Researcher: The target is a RidA family protein from Streptomyces, possibly one domain of it, and the binder is a 67-residue minibinder.

Target sequence: MSDVKITVHSPEAPAAAGPYSHGVISRGTLFCSGQIALDPVSNLLLHASDVAGQVTQCLDNLNAVAASAGTDLREYGLRTTIYVANLDRDWPIVNEAYGRWFGDATPPARVTFGVAMLPLGASVEIDAYVAVPRST

Starting design: MREVRLEAILEDGSRYSLRVPKDGPRDEDGRLAGYLRLPNGEVRRVLVDPDYRRIFRRFPELIEEAQ

Backbone model:
């Protein structure tokens, strides 16, 4: 039985604030919606003056979605995109916090670029593609 | 109430959904009740492991068992 589209909503990630799913799976790949540093419980932006903290929260939120989909961003991440509101200023901080979050895991493919602005005045947004291992 | 939700469209166009409330009742073995909606609209109660990594991996088997 082959799936075309499986939508995933995680109770451990911030509630969707618009017409989107937390993630969508097709043929063994999870496509995650972008995450800003929202608190999964209150849905308020965390770490407003702490760019490194925002990176960590984005990745934790993405990994909550991955876990609900039966996978894991650290071990099965395929690609991330990092959107930075003040790229010139914040890139060293973003890059360092990102690397720390992955630790010893082999990191996914990555692209980073600056954007004019992000929702709620966030400094960072991150999206991800994640492999979904088959049951066995 | 917090819950895992999955919605699937298969290659034959059939549609399924599963909801698993995280705070729902547990059986003697610790399993949670999930609610599987079949393409005809019928909802089946299924027992699932509270580890939602396992819920997703067992989703194809749940569909077969509900048939």
């Amino acid at each position: 039985m082959s799936d075309v589209k499986i939508t995933v909503h995680s109770p451990e990630a911030p509630a969707a604030a618009g017409p989107y799913s937390h993630g969508v799976i097709s043929r063994g790949t999870l496509f995650c919606s972008g995450q800003i540093a929202l608190d999964p419980v209150s849905n308020l932006l965390l770490h407003a003056s702490d760019v490194a903290g925002q990176v960590t929260q984005c990745l934790d939120n993405l990994n909550a979605v991955a876990a609900s989909a039966g996978t894991d961003l650290r071990e099965y991440g395929l690609r991330t995109t990092i959107y930075v509101a003040n790229l010139d200023r914040d890139w060293p901080i973003v890059n360092e916090a990102y690397g720390r979050w992955f630790g010893d895991a082999t990191p996914p493919a990555r692209v980073t670029f600056g954007v004019a602005m992000l929702p709620l005045g966030a400094s960072v947004e991150i999206d991800a593609y994640v492999a979904v291992p088959r049951s066995t | 109430m917090r819950e895992v939700r999955l919605e699937a469209i298969l290659e034959d166009g059939s549609r399924y959904s599963l909801r698993v409330p995280k705070d729902g009742p547990r059986d003697e073995d610790g399993r949670l009740a999930g609610y599987l909606r079949l393409p005809n609209g019928e909802v089946r109660r299924v027992l699932v492991d509270p580890d939602y990594r396992r819920i997703f991996r067992r989703f194809p088997e749940l569909i077969e068992e509900a048939q």

How does the starting design sit?

Modeller: Its first strand pairs with the target's edge strand, binder R5, E7 and I9 making backbone hydrogen bonds along target V4 to H9. Binder R2, V4 and K22 gather around target P11. From the binder's helix, F56 rests on target I25, A69, G70 and V132, and I63 meets target M1. These structures, like every effect on binding I describe, are computed rather than measured.

Researcher: The first round is I9->R. In the binder's strand, I9 hydrogen-bonds to the backbone of target V4 and K5 and lies against K5.

Modeller: This is predicted to impair binding, and no reliable pose emerges. Arginine probably puts a positive charge beside target K5, while giving up a side chain that favors strands.

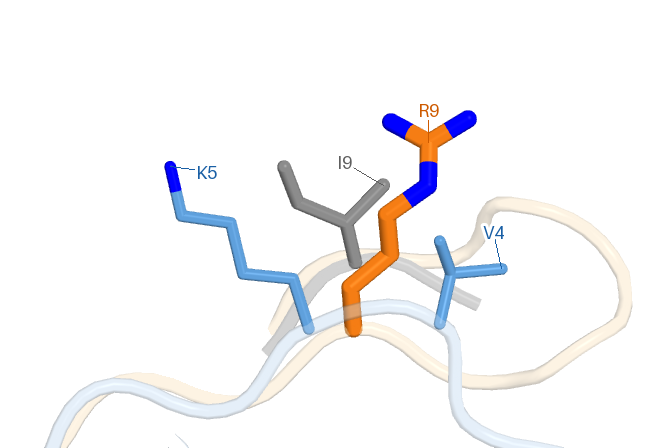
I9->R overlaid on the earlier pose near target V4 and K5, with the old side chain gray, the new one orange and target residues blue. The close-ups each come from a single predicted structure, whose polar contacts are dashed; only those that persist from model to model count as bonds in the text.

Researcher: What about E3->V? Binder E3, in the same strand, only grazes target H9, S10 and P11.

Modeller: Predicted binding is weaker, with no dependable placement. Such faint contacts don't explain the loss. The starting design remains the running best.

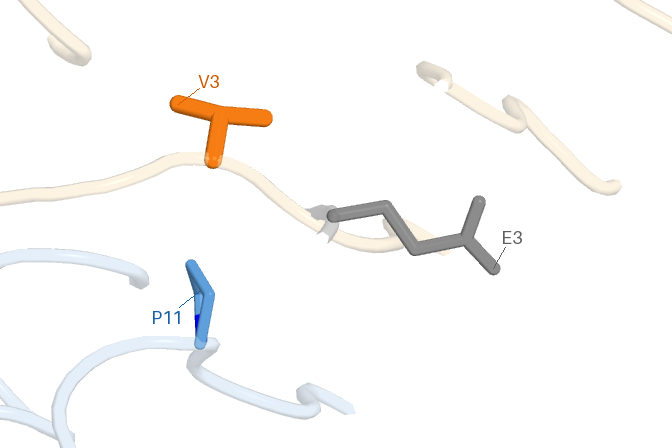
E3->V overlaid on the earlier pose, near target P11.

Researcher: And R5->Y? Binder R5 pairs with the backbone of target H9, makes a further hydrogen bond to it and leans against it.

Modeller: The variant outperforms the start in silico and becomes the running best. Y5 keeps the backbone pairing and packing, though not the extra hydrogen bond. Binder R2 gains a hydrogen bond to the backbone of target P40, and binder L10 reaches target S2. An aromatic ring plausibly suits both the strand and the neighboring histidine.

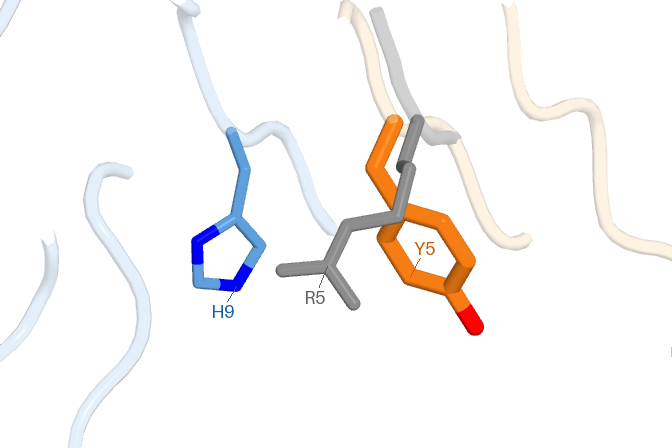
R5->Y beside target H9.

Researcher: With Y5 in place, take K22->E. This binder loop lysine touches target P11 and forms a salt bridge with target E12.

Modeller: It is expected to be a far weaker binder, and its position becomes uncertain. Reversing the charge likely turns attraction to E12 into repulsion.

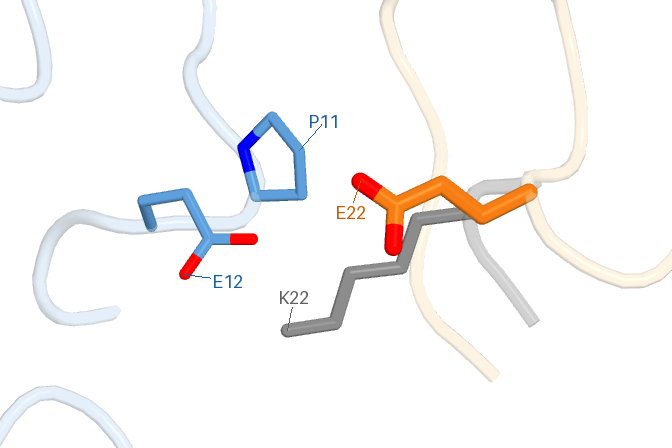
K22->E near target P11 and E12.

Researcher: What does L6->G do? Binder L6 sits in the paired strand, against target V8.

Modeller: Predicted binding is much weaker, without a trustworthy pose. Glycine removes the hydrophobic side chain that meets V8 and may also loosen the strand.

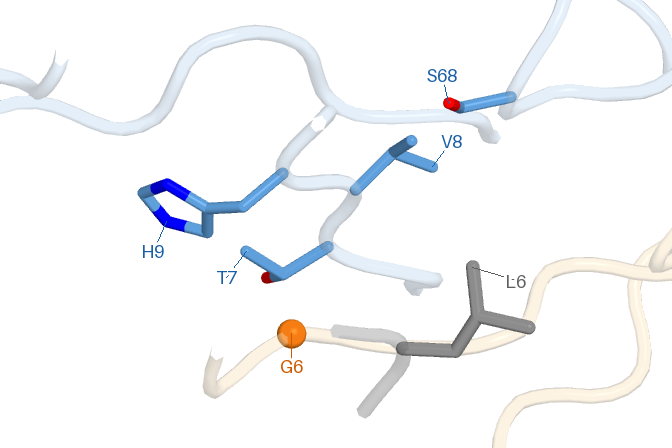
L6->G overlaid on the earlier pose, with target T7, V8, H9 and S68.

Researcher: And L6->M, at that same contact with target V8?

Modeller: It underperforms heavily in silico, again with no settled placement. Methionine is hydrophobic and similar in size, so leucine's branched shape seems to matter too. L6 stays.

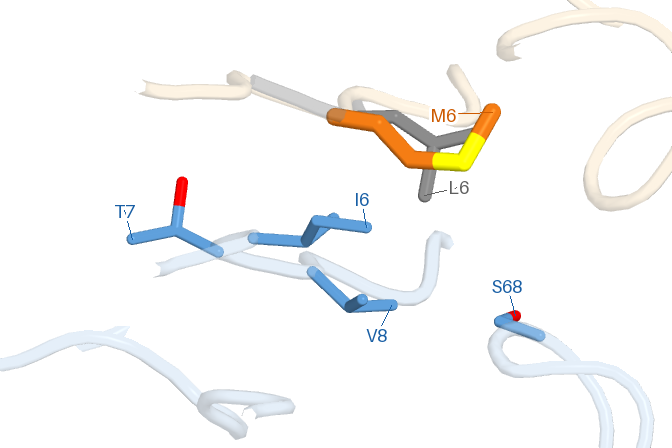
L6->M with target I6, T7, V8 and S68.

Researcher: In the binder's helix, R57 touches target S135 in the running best. How does R57->M fare?

Modeller: It is predicted to impair binding severely, and the complex cannot be placed with confidence. The S135 contact hardly accounts for so large an effect, so the cause is unclear.

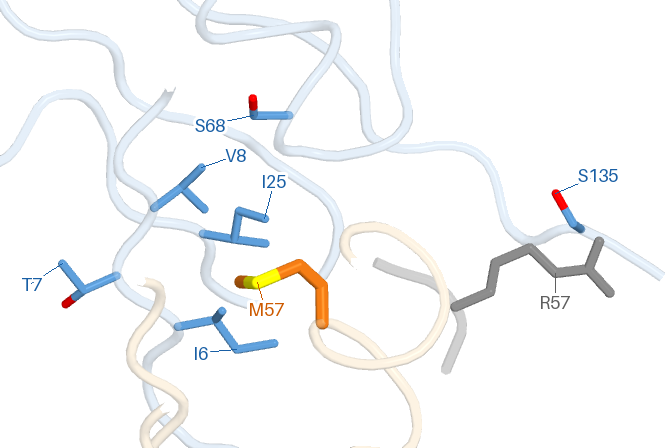
R57->M overlaid on the earlier pose, with target I6, T7, V8, I25, S68 and S135.

Researcher: Consider L10->I. Binder L10, at the end of the strand, lies against target M1, S2 and D3.

Modeller: Predicted binding drops sharply, and no convincing pose appears. Isoleucine has leucine's size but branches next to the backbone, which may fit poorly against the target's N-terminus.

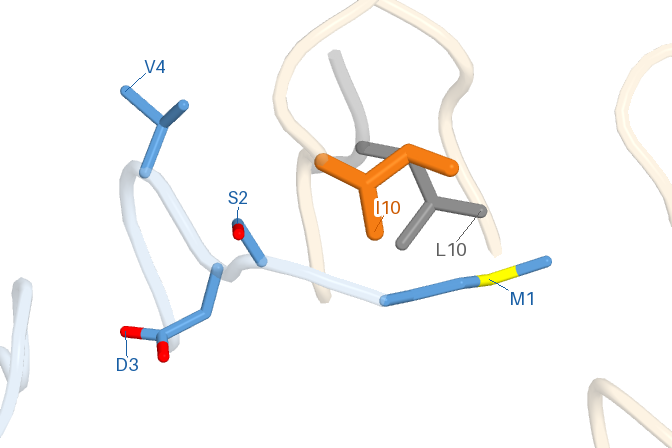
L10->I beside target M1, S2, D3 and V4.

Researcher: What about Y52->P in the binder's helix? Y52 currently contacts target P11, E12 and A67, with a hydrogen bond to E12.

Modeller: This is predicted to improve binding, and it joins Y5 in the running best. P52 gives up those contacts and rests on target S68. Binder R53 moves from target G70 to A67 and forms a salt bridge with target D72, while binder F56 adds S68. Proline often disrupts helices, but here a compact residue may let the helix settle better against the target.

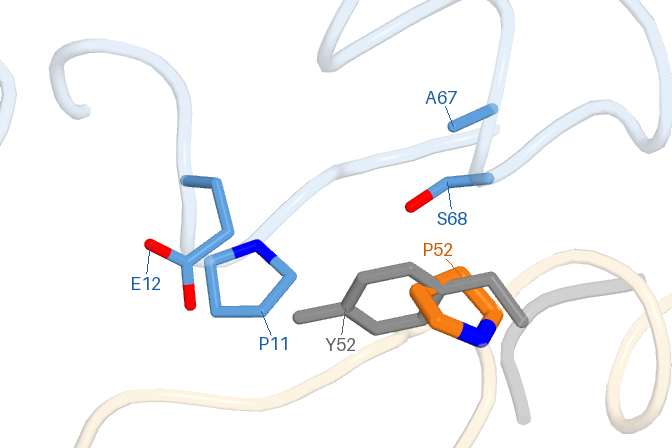
Y52->P with target P11, E12, A67 and S68.

Researcher: From there, take L10->V. Binder L10 now touches target M1 and D3.

Modeller: The variant is expected to be a much weaker binder, with no reliable pose. Valine branches next to the backbone as isoleucine does, suggesting that this spot needs leucine's reach and shape.

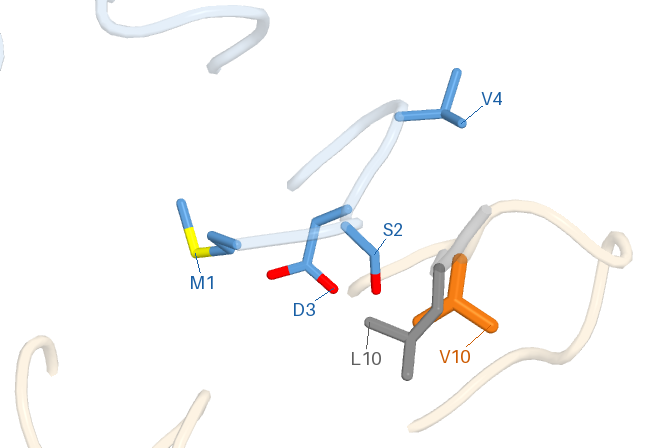
L10->V beside target M1, S2, D3 and V4.

Researcher: And E11->K? In a binder loop, E11 hydrogen-bonds to the backbone of target S2 and touches target S2 and V4.

Modeller: It falls far behind in silico, and its placement is doubtful. Lysine could make the same backbone bond, so these contacts don't explain it. Charge may matter, since E11 forms a salt bridge with target R27 in the starting design, although that bridge is absent from the running best.

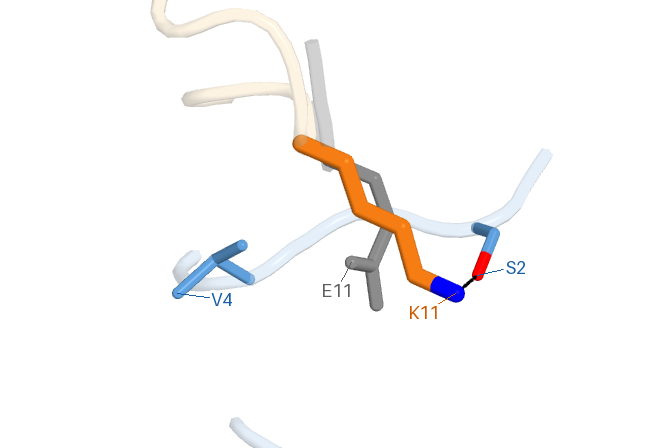
E11->K near target S2 and V4.

Researcher: How about R2->V? Binder R2, just before the strand, rests on target P11 and forms a salt bridge with target E12.

Modeller: Predicted binding is far weaker, and no credible pose remains. Valine is short and neutral, so it presumably loses both the reach across P11 and the attraction to E12.

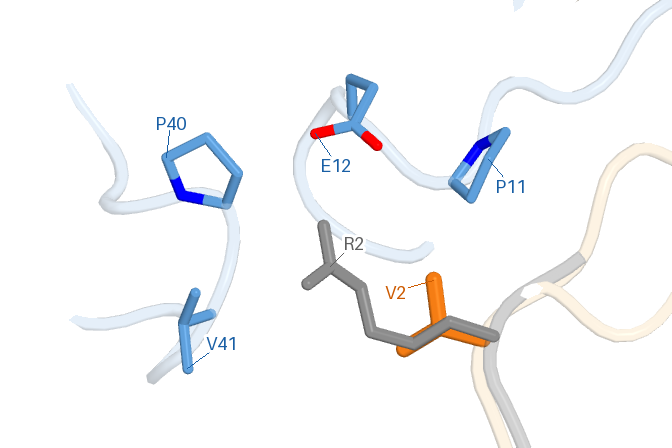
R2->V with target P11, E12, P40 and V41.

Researcher: What of L6->V, where the binder's leucine still meets target V8?

Modeller: That substitution is predicted to impair binding greatly, leaving the pose unresolved. Valine favors strands, but it may be too short to fill leucine's space.

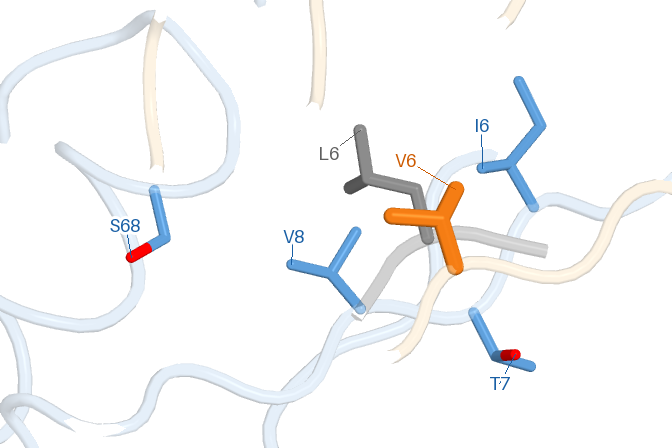
L6->V with target I6, T7, V8 and S68.

Researcher: Take E7->Y. Binder E7, mid-strand, pairs with the backbone of target T7.

Modeller: It is expected to be a far weaker binder, with no dependable placement. A backbone contact doesn't explain a side-chain preference, though the ring's bulk or the lost charge could contribute. E7 stays.

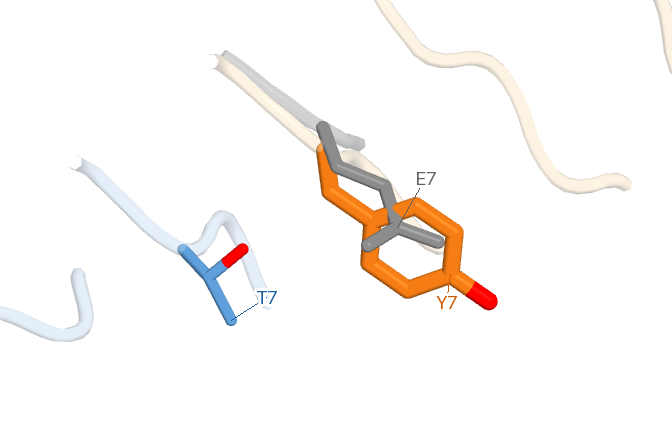
E7->Y opposite target T7.

Researcher: And L6->I, again at the contact with target V8?

Modeller: It underperforms the running best in silico, though less severely than the earlier substitutions here. Binder I6 still touches V8, binder F56 now reaches V8 too, and binder R53 regains target G70. Isoleucine's matching bulk may preserve the pose, while leucine's shape apparently fits best. L6 is kept.

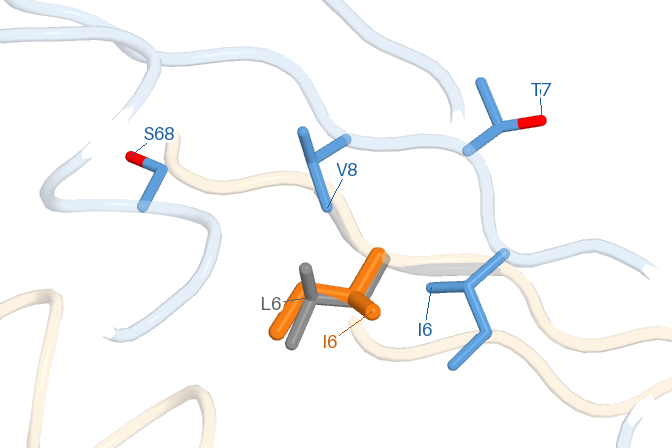
L6->I with target I6, T7, V8 and S68.

Researcher: In the binder's helix, I63 lies against target M1. What does I63->V do?

Modeller: Predicted binding is stronger, so V63 enters the running best. It keeps the contact with M1, and binder A8 and F59 now touch that methionine as well. The smaller side chain probably makes room for M1 to nestle between strand and helix.

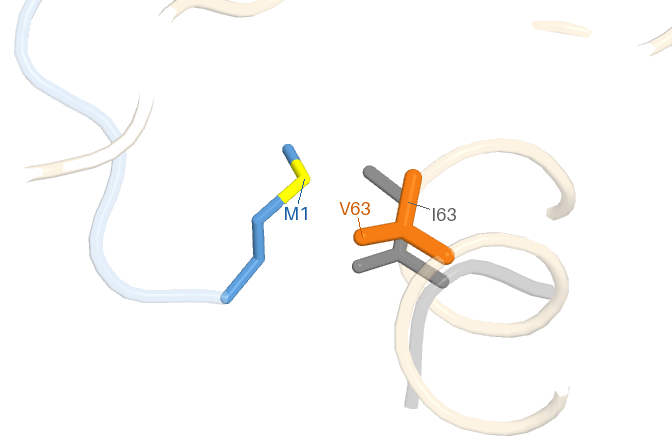
I63->V beside target M1.

Researcher: And V4->L? In the binder's strand, V4 rests on target P11.

Modeller: The variant is expected to be a stronger binder, and the substitution is kept. L4 still touches P11 and also reaches target S68. Its extra length seems to bridge the target's loop and helix.

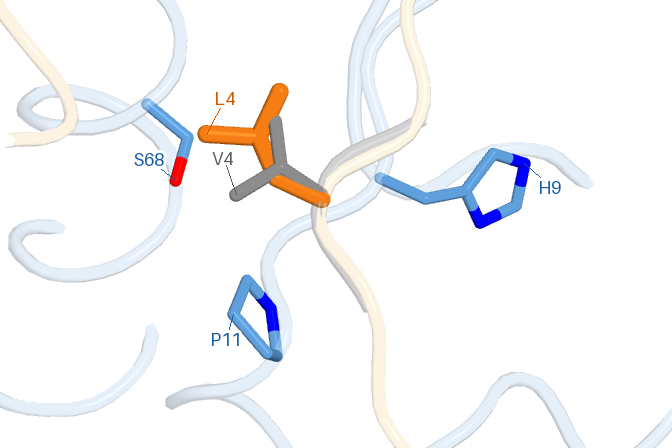
V4->L with target H9, P11 and S68.

Researcher: Which design is best overall?

Modeller: The one carrying V4->L, R5->Y, Y52->P and I63->V. Its predicted binding is far stronger than the start's, and its interface is modelled with confidence.

Final design: MRELYLEAILEDGSRYSLRVPKDGPRDEDGRLAGYLRLPNGEVRRVLVDPDPRRIFRRFPELVEEAQ

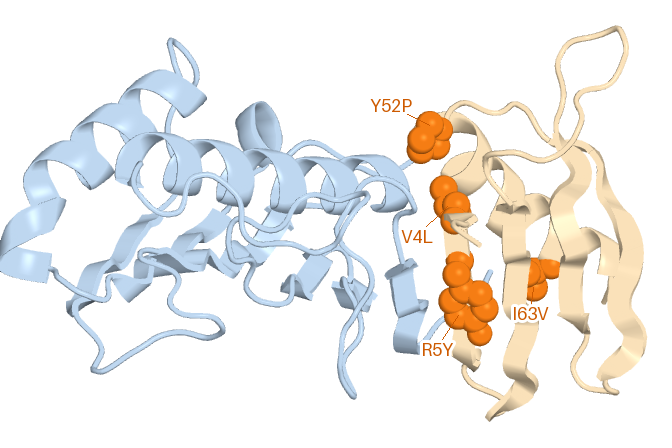
The whole final complex, with the target pale blue, the binder pale orange and side chains that differ from the start as orange spheres.

Researcher: So what does this target want from a binder?

Modeller: The predictions favor a strand paired along target S2 to H9, through the backbones of binder Y5, E7, I9 and E11. On that strand they favor an aromatic ring at 5 against target H9, isoleucine at 9 beside target K5, and leucines at 4, 6 and 10, meeting target P11 and S68, V8, and the N-terminus respectively. Near target P11 and E12, they favor long, positive side chains at binder 2 and 22.

On the binder's helix, the preference is for compact residues, proline at 52 against target S68 and valine at 63 against target M1. R53 pairs with target D72, and F56 covers the patch around target I25, A69 and V132, though neither is tested by substitution.

The predictions argue against a positive charge facing target K5, a negative one facing target E12, and even similar-looking replacements for binder L6 or L10. They also favor keeping binder E3, E7, E11 and R57, for reasons the contacts leave open.